# Designing a minibinder for an HTH marR-type domain-containing protein

Target sequence: MSRAAAASLGELNRGLAKIGLRHSDVSLLILVQANPRITQSDAGKLLDIQRANMVPLVSRLLELSLISKEPVDGRSQGLLLTSKGKKILKEAQAVVDHHEVKLLLSIPERLRPHLLPILHALWDSGRSKTG

Starting binder: SPSIEAVARFGYRQHFAEALEDLREVLRRDPDADPDDPDVVRALESGVEPGRRFFSAARRQLERLRQ

This is the structural model for those sequences.
């Protein structure tokens, strides 16, 4: 990967690159895990990824044996995670978890309480953590 | 909906991590910065606004698929 392209990646995405993944790869793997047999077209709509960009993304994950295709009906094929895909997704989630913990530990304790209320107020679509 | 929420949460974690990286840089230059410091607030807000956009876009795509 060129130094210019690496310079535009955040630390998290550089960590994912060490296991051979980009953020979009992980996004698709997460979506397929949650929706077995989702079609490429529906996945693209949900990820807001144009068809021209979905084609090489799916082809790449097929070539890496991280996903497979299975007929859903007479005209459509659905995507499934392979065993390798499930394993690499767990590794990607660990990269994200470890990076997040490292960053949180680098923030002084006096500021940490201010992170959680902001996240809850903006991220919680009706769920309450005080439940 | 759980699948859209999971993808949105993953996208938000990237933006949250980037906001924390920005906050770390603010603190490197000013280790005693308070929670009210404009640069601290700005760093935290940079992660919050993209997360809101990800969740809103995900909900709109789910609504389109229902139509």
């Amino acid at each position: 990967m060129s130094r210019a392209a690496a310079a535009s990646l955040g630390e998290l995405n550089r960590g994912l690159a060490k296991i051979g993944l980009r953020h979009s790869d992980v996004s698709l793997l997460i979506l397929v895990q949650a929706n077995p047999r989702i079609t490429q077209s529906d996945a693209g709509k949900l990820l807001d990824i144009q068809r021209a960009n979905m084609v090489p993304l799916v082809s790449r994950l097929l070539e890496l044996s991280l996903i497979s295709k299975e007929p859903v009906d007479g005209r459509s094929q659905g995507l499934l995670l392979t065993s390798k895909g499930k394993k690499i997704l767990k590794e990607a989630q660990a990269v994200v978890d470890h990076h997040e913990v490292k960053l949180l530990l680098s923030i002084p304790e006096r500021l940490r309480p201010h992170l959680l209320p902001i996240l809850h107020a903006l991220w919680d679509s009706g769920r309450s953590k005080t439940g | 909906s759980p699948s859209i929420e999971a993808v949105a949460r993953f996208g938000y974690r990237q933006h949250f991590a980037e906001a924390l990286e920005d906050l770390r840089e603010v603190l490197r230059r000013d280790p005693d910065a308070d929670p009210d410091d404009p640069d601290v607030v700005r760093a935290l807000e940079s992660g919050v606004e993209p997360g809101r956009r990800f969740f809103s876009a995900a909900r709109r795509q789910l609504e389109r698929l229902r139509q």

All structures and outcomes here are computed predictions, with no laboratory measurement behind them.

## Helix 1 and the loops

Q: What would you expect if the binder carried L20A/E21K?

A: Expect much weaker binding, so the starting design remains the parent. In its first helix, L20 nestles against target L103, L104 and L115, while E21 touches target L103 near the like-charged E11. The candidate cannot be placed reliably on the target. Shrinking leucine probably empties a hydrophobic contact, though the lysine may also contribute.

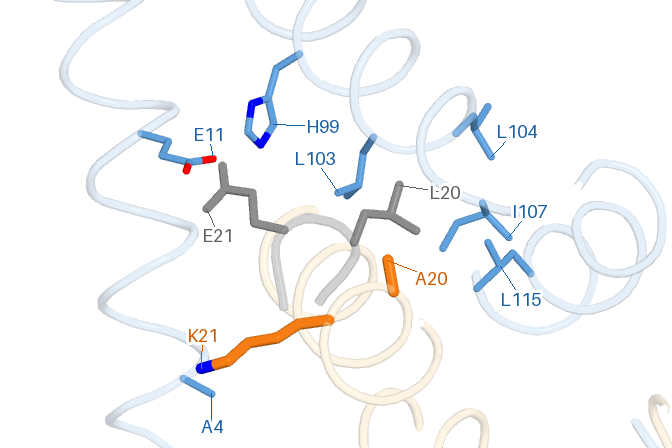
L20A/E21K near target E11, L103, L104 and L115, with old side chains gray, new ones orange and target residues blue. Here and below, any dashes link polar atoms that lie close in one sampled model; the discussion ignores those that don't recur across predictions.

Q: Is S3N/R9E/F16Y/A17M expected to enhance or reduce affinity?

A: It is expected to enhance it, and becomes the parent. Binder M17 lies against target H99, E100 and L103, a patch alanine hardly reached. N3 adds a backbone hydrogen bond with target N35. Y16 keeps target E100 and L119 but leaves L104, and E9 retains target W123. Better filling and an N-terminal anchor are plausible gains, though no mutation is isolated.

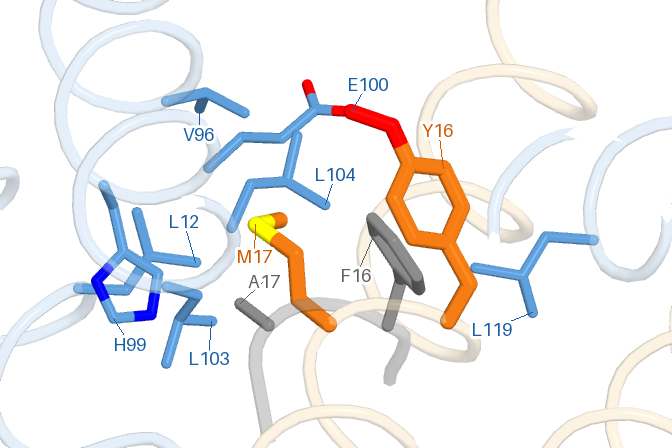
F16Y/A17M beside target H99, E100, L103 and L119.

Q: Would swapping the parent for N3Q/F10P/P35Q/S56H improve our hit?

A: No, a large setback is predicted, with no dependable binding mode. Binder F10 had covered target H23, V26, S27, I30 and V96; proline removes that ring and probably disrupts helix 1. The loop contacts of N3 with target N35, and of P35 with target L111 and H114, are also at risk. Binder S56 had no lasting partner.

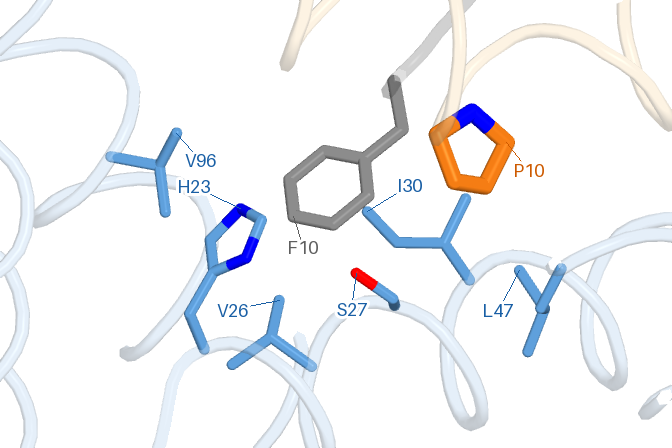
F10P beside target H23, V26, S27 and I30.

## Helix 2

Q: What should we expect from V48R/S56R/Q61R?

A: Expect stronger binding, probably, and all three are carried forward. In helix 2, position 61 keeps target L46 and trades K45 for D48, an acidic neighbor that may suit arginine, although no salt bridge appears. Position 48 shifts from target L122 to I118, and R56 finds no steady partner. The contacts do not single out a cause.

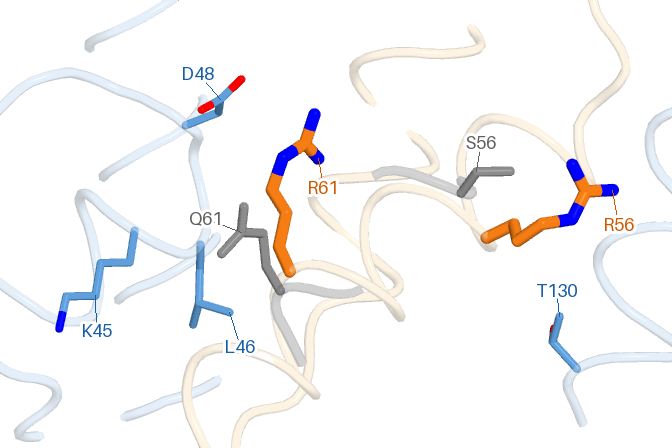
Q61R/S56R with target K45, L46 and D48.

Q: Is Y12A/G51V expected to raise or lower affinity?

A: It is expected to raise it, giving a new parent. Binder V51 meets target A121 and L122, where glycine made no stable contact. Position 12 only grazes target L122 with either side chain. Elsewhere, binder R59 gains a hydrogen bond to the backbone of target S125. Valine plausibly fills a hydrophobic gap, but removing tyrosine could help too.

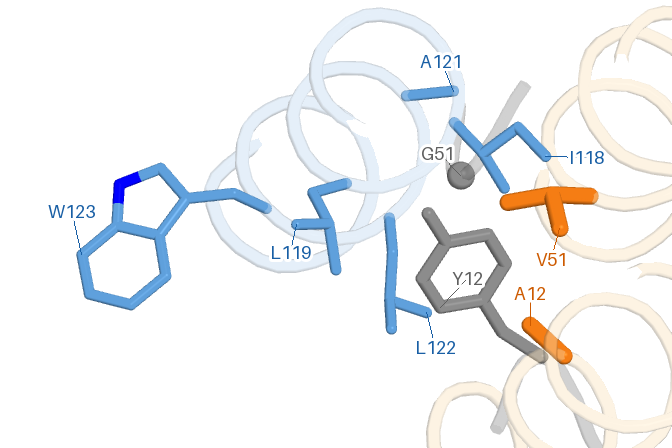
Y12A/G51V near target A121 and L122.

## Aromatic and charged contacts

Q: Would replacing the parent with I4V/F10N be an improvement?

A: No, binding is predicted to fall sharply. Binder V4 still reaches target L46, as isoleucine did. N10, however, keeps only I30 from the target patch of H23, V26, S27 and I30 that phenylalanine covered. A small polar amide seems a poor substitute for a broad nonpolar ring, making F10N the likelier cause.

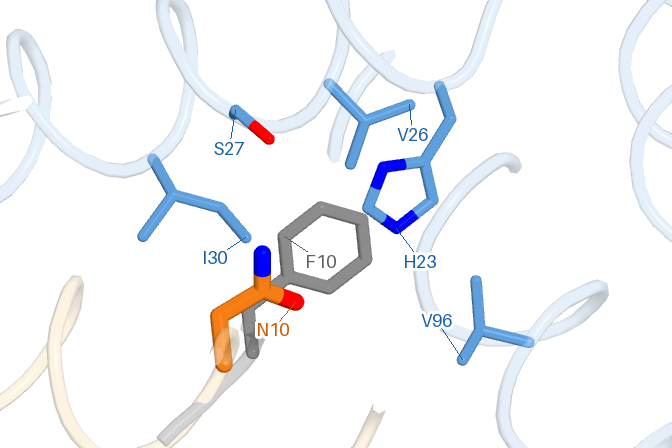
F10N beside target H23, V26, S27 and I30.

Q: What would you expect on testing R13M/R24S?

A: Expect far weaker binding, with no trustworthy placement. Both arginines sit in binder helix 1: R13 forms salt bridges with target D97 and E100, while R24 pairs with target E11 and rests on S106. Neither replacement is charged, so lost electrostatic pairing is a reasonable explanation, though the two losses cannot be separated.

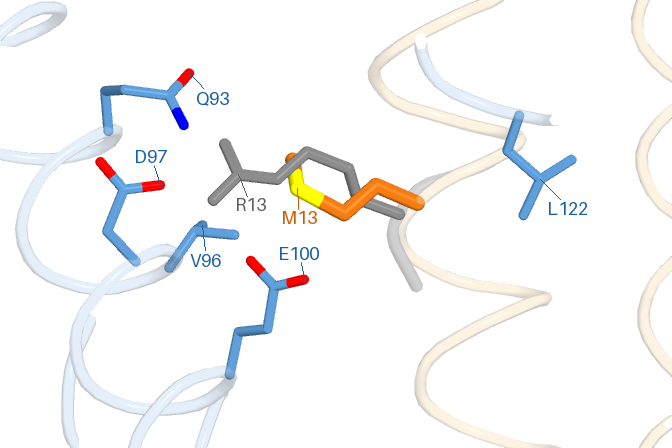
R13M near target D97 and E100.

Q: Is Y16D/A33L/R59L/R61W expected to strengthen or weaken binding?

A: It is expected to weaken it greatly, leaving the binding mode uncertain. Binder Y16 had lain against target E100, I118, L119 and L122, so aspartate would bring negative charge to a mostly greasy site beside a glutamate. Binder R59 and R61 had hydrogen-bonded to the backbone of target S125 and L46, respectively, and loop residue A33 had a backbone bond with target R110. Several losses could combine.

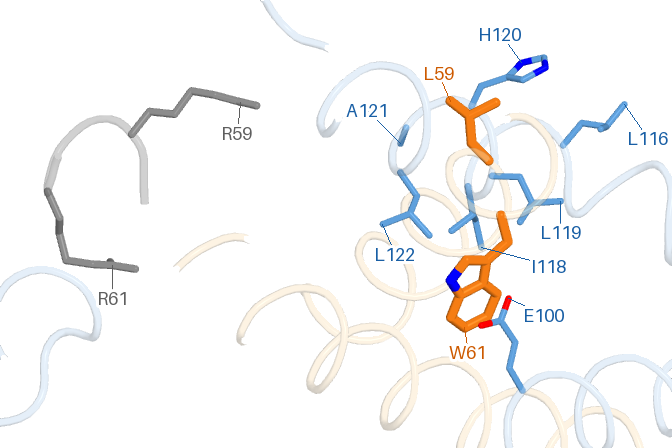
R61W/R59L laid onto the parent's pose, with target residues including I118, L119, A121 and L122.

## The binder's ends and neighboring contacts

Q: Would exchanging the parent for N3V improve our hit?

A: No, this single mutation is a large predicted setback. Binder V3 touches target A34 and N35, but the backbone hydrogen bond with N35 disappears. Binder P2 also loses target L46, and V7 moves from target S27 to L31. Asparagine may hold this loop in a shape that seats the start of helix 1.

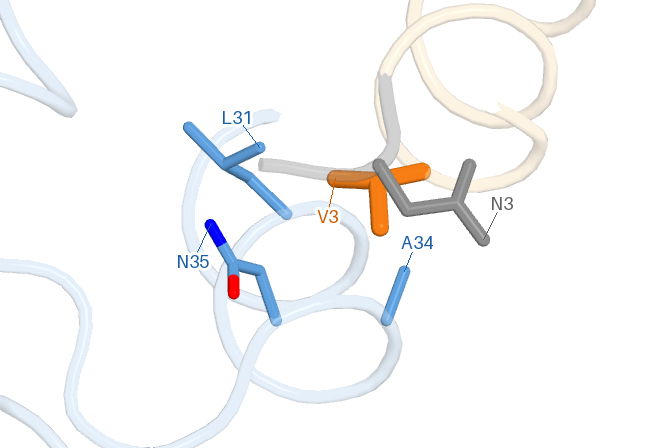
N3V beside target L31, A34 and N35.

Q: What outcome would you expect for N3L/R59L?

A: Expect much weaker binding. Binder L3 reaches target L31, N35 and L46, yet the backbone bond with N35 and the P2 contact with target L46 again vanish. L59 cannot reproduce arginine's hydrogen bond to target S125. Both mutations may contribute, and extra hydrophobic contact apparently does not compensate.

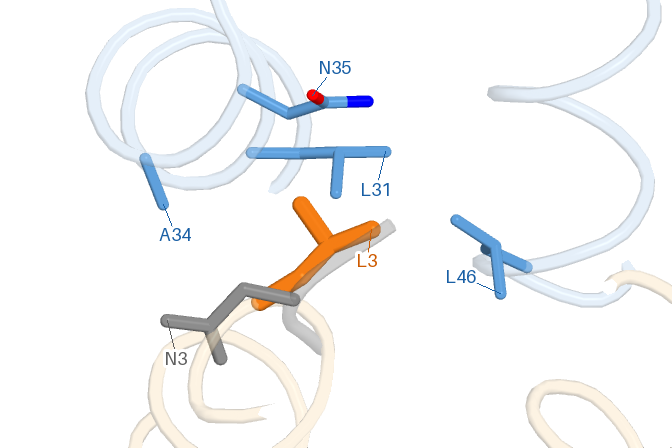
N3L among target L31, A34, N35 and L46.

Q: Is F10Y/G47I/L65G expected to enhance or reduce affinity?

A: It is expected to reduce it, so the parent stays. Binder Y10 gains a hydrogen bond to target H23 but leaves S27, and I47 settles against target I118, which glycine only skimmed. G65 gives up leucine's contacts with target D42, K45 and L46, and the hydrogen bonds from binder R59 and R61 disappear. These losses in helix 2 may outweigh the gains, so tyrosine's own effect is unclear.

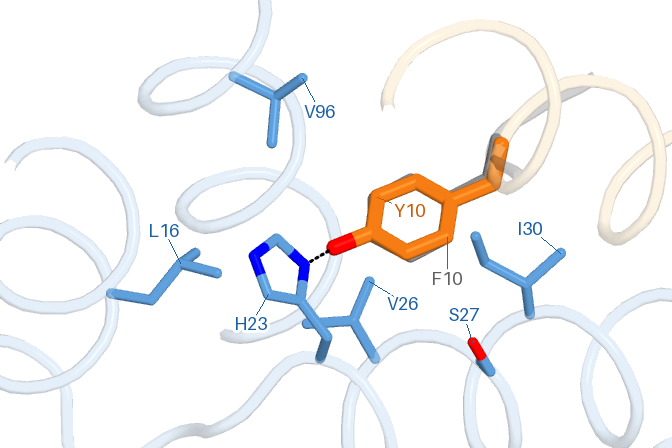
F10Y beside target H23, V26, S27 and I30.

## The middle of helix 1

Q: Would swapping the parent for E21V improve our hit?

A: Yes, an improvement is predicted, and V21 is carried forward. The binder's glutamate had sat close to target E11. Valine keeps the contact with target L103 and adds A4 and A5. This isolated mutation probably helps by removing charge repulsion while offering a compact nonpolar surface to the two alanines.

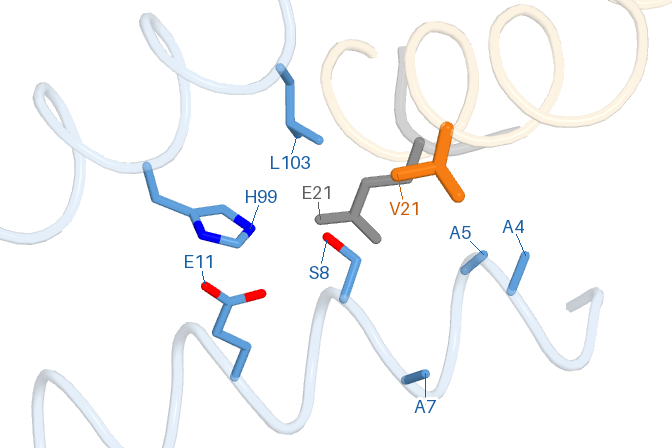
E21V near target A4, A5, E11 and L103.

Q: What would you expect from Y16F/L23H/R24Y/R52Y?

A: Expect far weaker binding, with no convincing arrangement on the target. Binder L23 had touched target I107, R24 had rested on target S106, and R52 had just brushed target A121. Polar histidine may suit the isoleucine poorly, and the tyrosines may crowd their sites. F16 was compatible with the starting design's modelled interface, so it seems unlikely to explain the collapse alone.

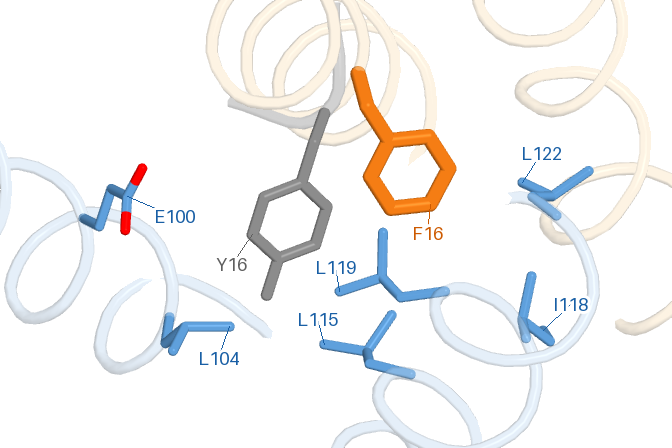
Y16F among target E100, I118, L119 and L122.

Q: Is Y16F/V21E expected to raise or lower affinity?

A: It is expected to lower it, and the parent is kept. Binder F16 retains target E100, I118 and L119, exchanging L122 for L104. E21 trades target A5 for S8 and again sits near the like-charged E11. Undoing E21V could account for the decline, leaving the value of the tyrosine hydroxyl unsettled.

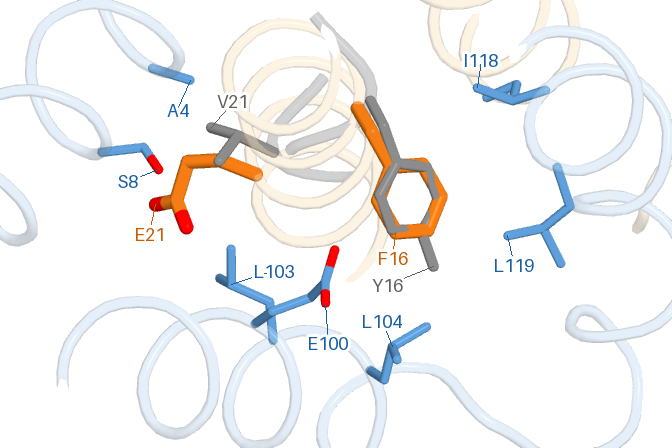
Y16F/V21E near target A4, S8, E100, L103 and L104.

## The first turns of helix 1 and nearby sites

Q: Would replacing the parent with V7M/F55V be an improvement?

A: Yes, the prediction improves, making this the parent. Binder M7 keeps target L31 and L47 and reaches L46, giving up S27 and I30. In helix 2, V55 retains target S125 but releases L122 and G126, while binder R13 now touches target L122. Flexible methionine may fit the leucine cluster better, although the smaller residue at 55 could share the credit.

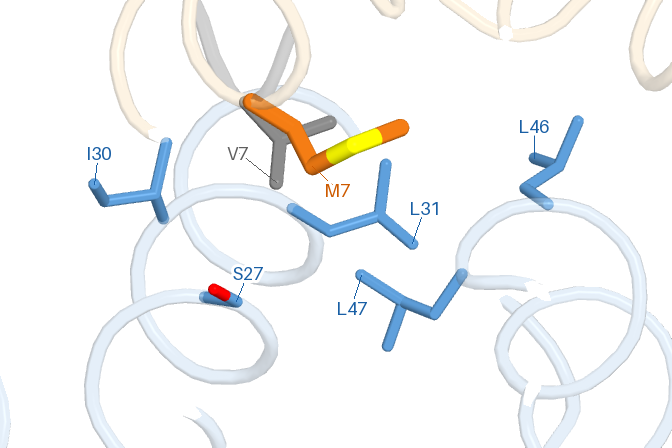
V7M beside target L31, L46 and L47.

Q: What would you expect if the binder carried Q14M/E18Q?

A: Expect weaker binding, likely, so neither mutation is kept. Binder Q14 had hydrogen-bonded to target H23, whereas methionine contacts target L12 instead. Q18 trades target M1 for S8 and bonds to the backbone of A5, while binder D22 loses its hydrogen bond to target S2. The new contacts apparently do not repay the lost polar ones.

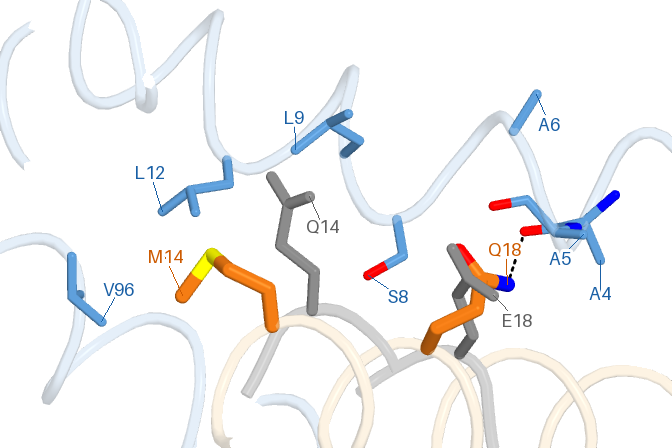
E18Q/Q14M near target A5, S8 and L12.

Q: Is A6L expected to strengthen or weaken binding?

A: It is expected to weaken it greatly, and the parent stays. Like alanine, binder L6 only skims target I30. Meanwhile, binder P2 and I4 both lose target L46, and N3 loses its backbone bond with target N35. No direct contact explains the drop, but the added bulk may unseat the binder's N-terminus.

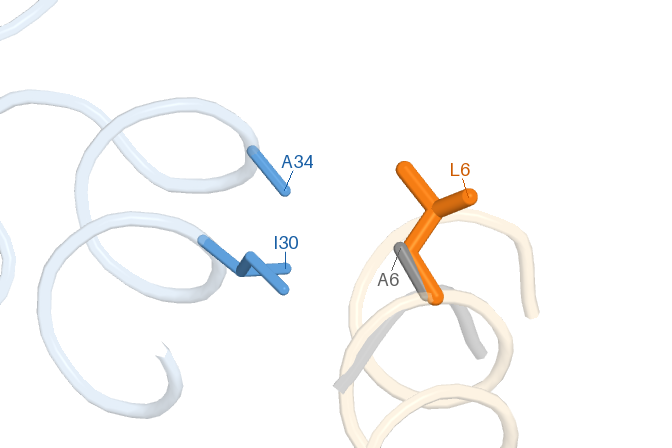
A6L near target I30 and A34.

## The whole interface

The best design is the V7M/F55V candidate, which also inherits S3N/R9E/F16Y/A17M, V48R/S56R/Q61R, Y12A/G51V and E21V. It is predicted to bind far better than the starting design, with a confidently modelled interface.

Final binder: SPNIEAMAEFGARQHYMEALVDLREVLRRDPDADPDDPDVVRALESGREPVRRFVRAARRRLERLRQ

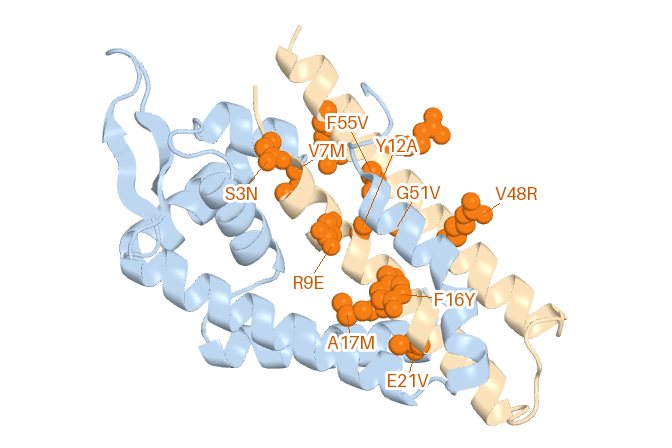
The final complex, with the target pale blue, the binder pale orange and side chains that differ from the start as orange spheres.

## What this target wants

The predictions favor a largely hydrophobic face on binder helix 1: methionine at 7 for target L31, L46 and L47, phenylalanine at 10 over target H23, V26, S27 and I30, an aromatic ring at 16 by target I118 and L119, and methionine at 17 and leucine at 20 against target L103. On helix 2, they favor V51 against target A121 and L122, and L65 against target K45 and L46.

Favored polar anchors are binder N3 with target N35, R13 with target D97 and E100, Q14 with target H23, and R59 and R61 with the backbone of target S125 and L46. Most of these preferences come from grouped mutations and remain inferences.

The clearest evidence comes from single mutations, which favor asparagine at binder position 3, a small residue at 6 and valine at 21. The predictions argue against hydrophobic replacements at 3, bulk at 6, proline or a small polar residue at 10, stripping the charges from 13 and 24 together, and negative charge at 21 beside target E11.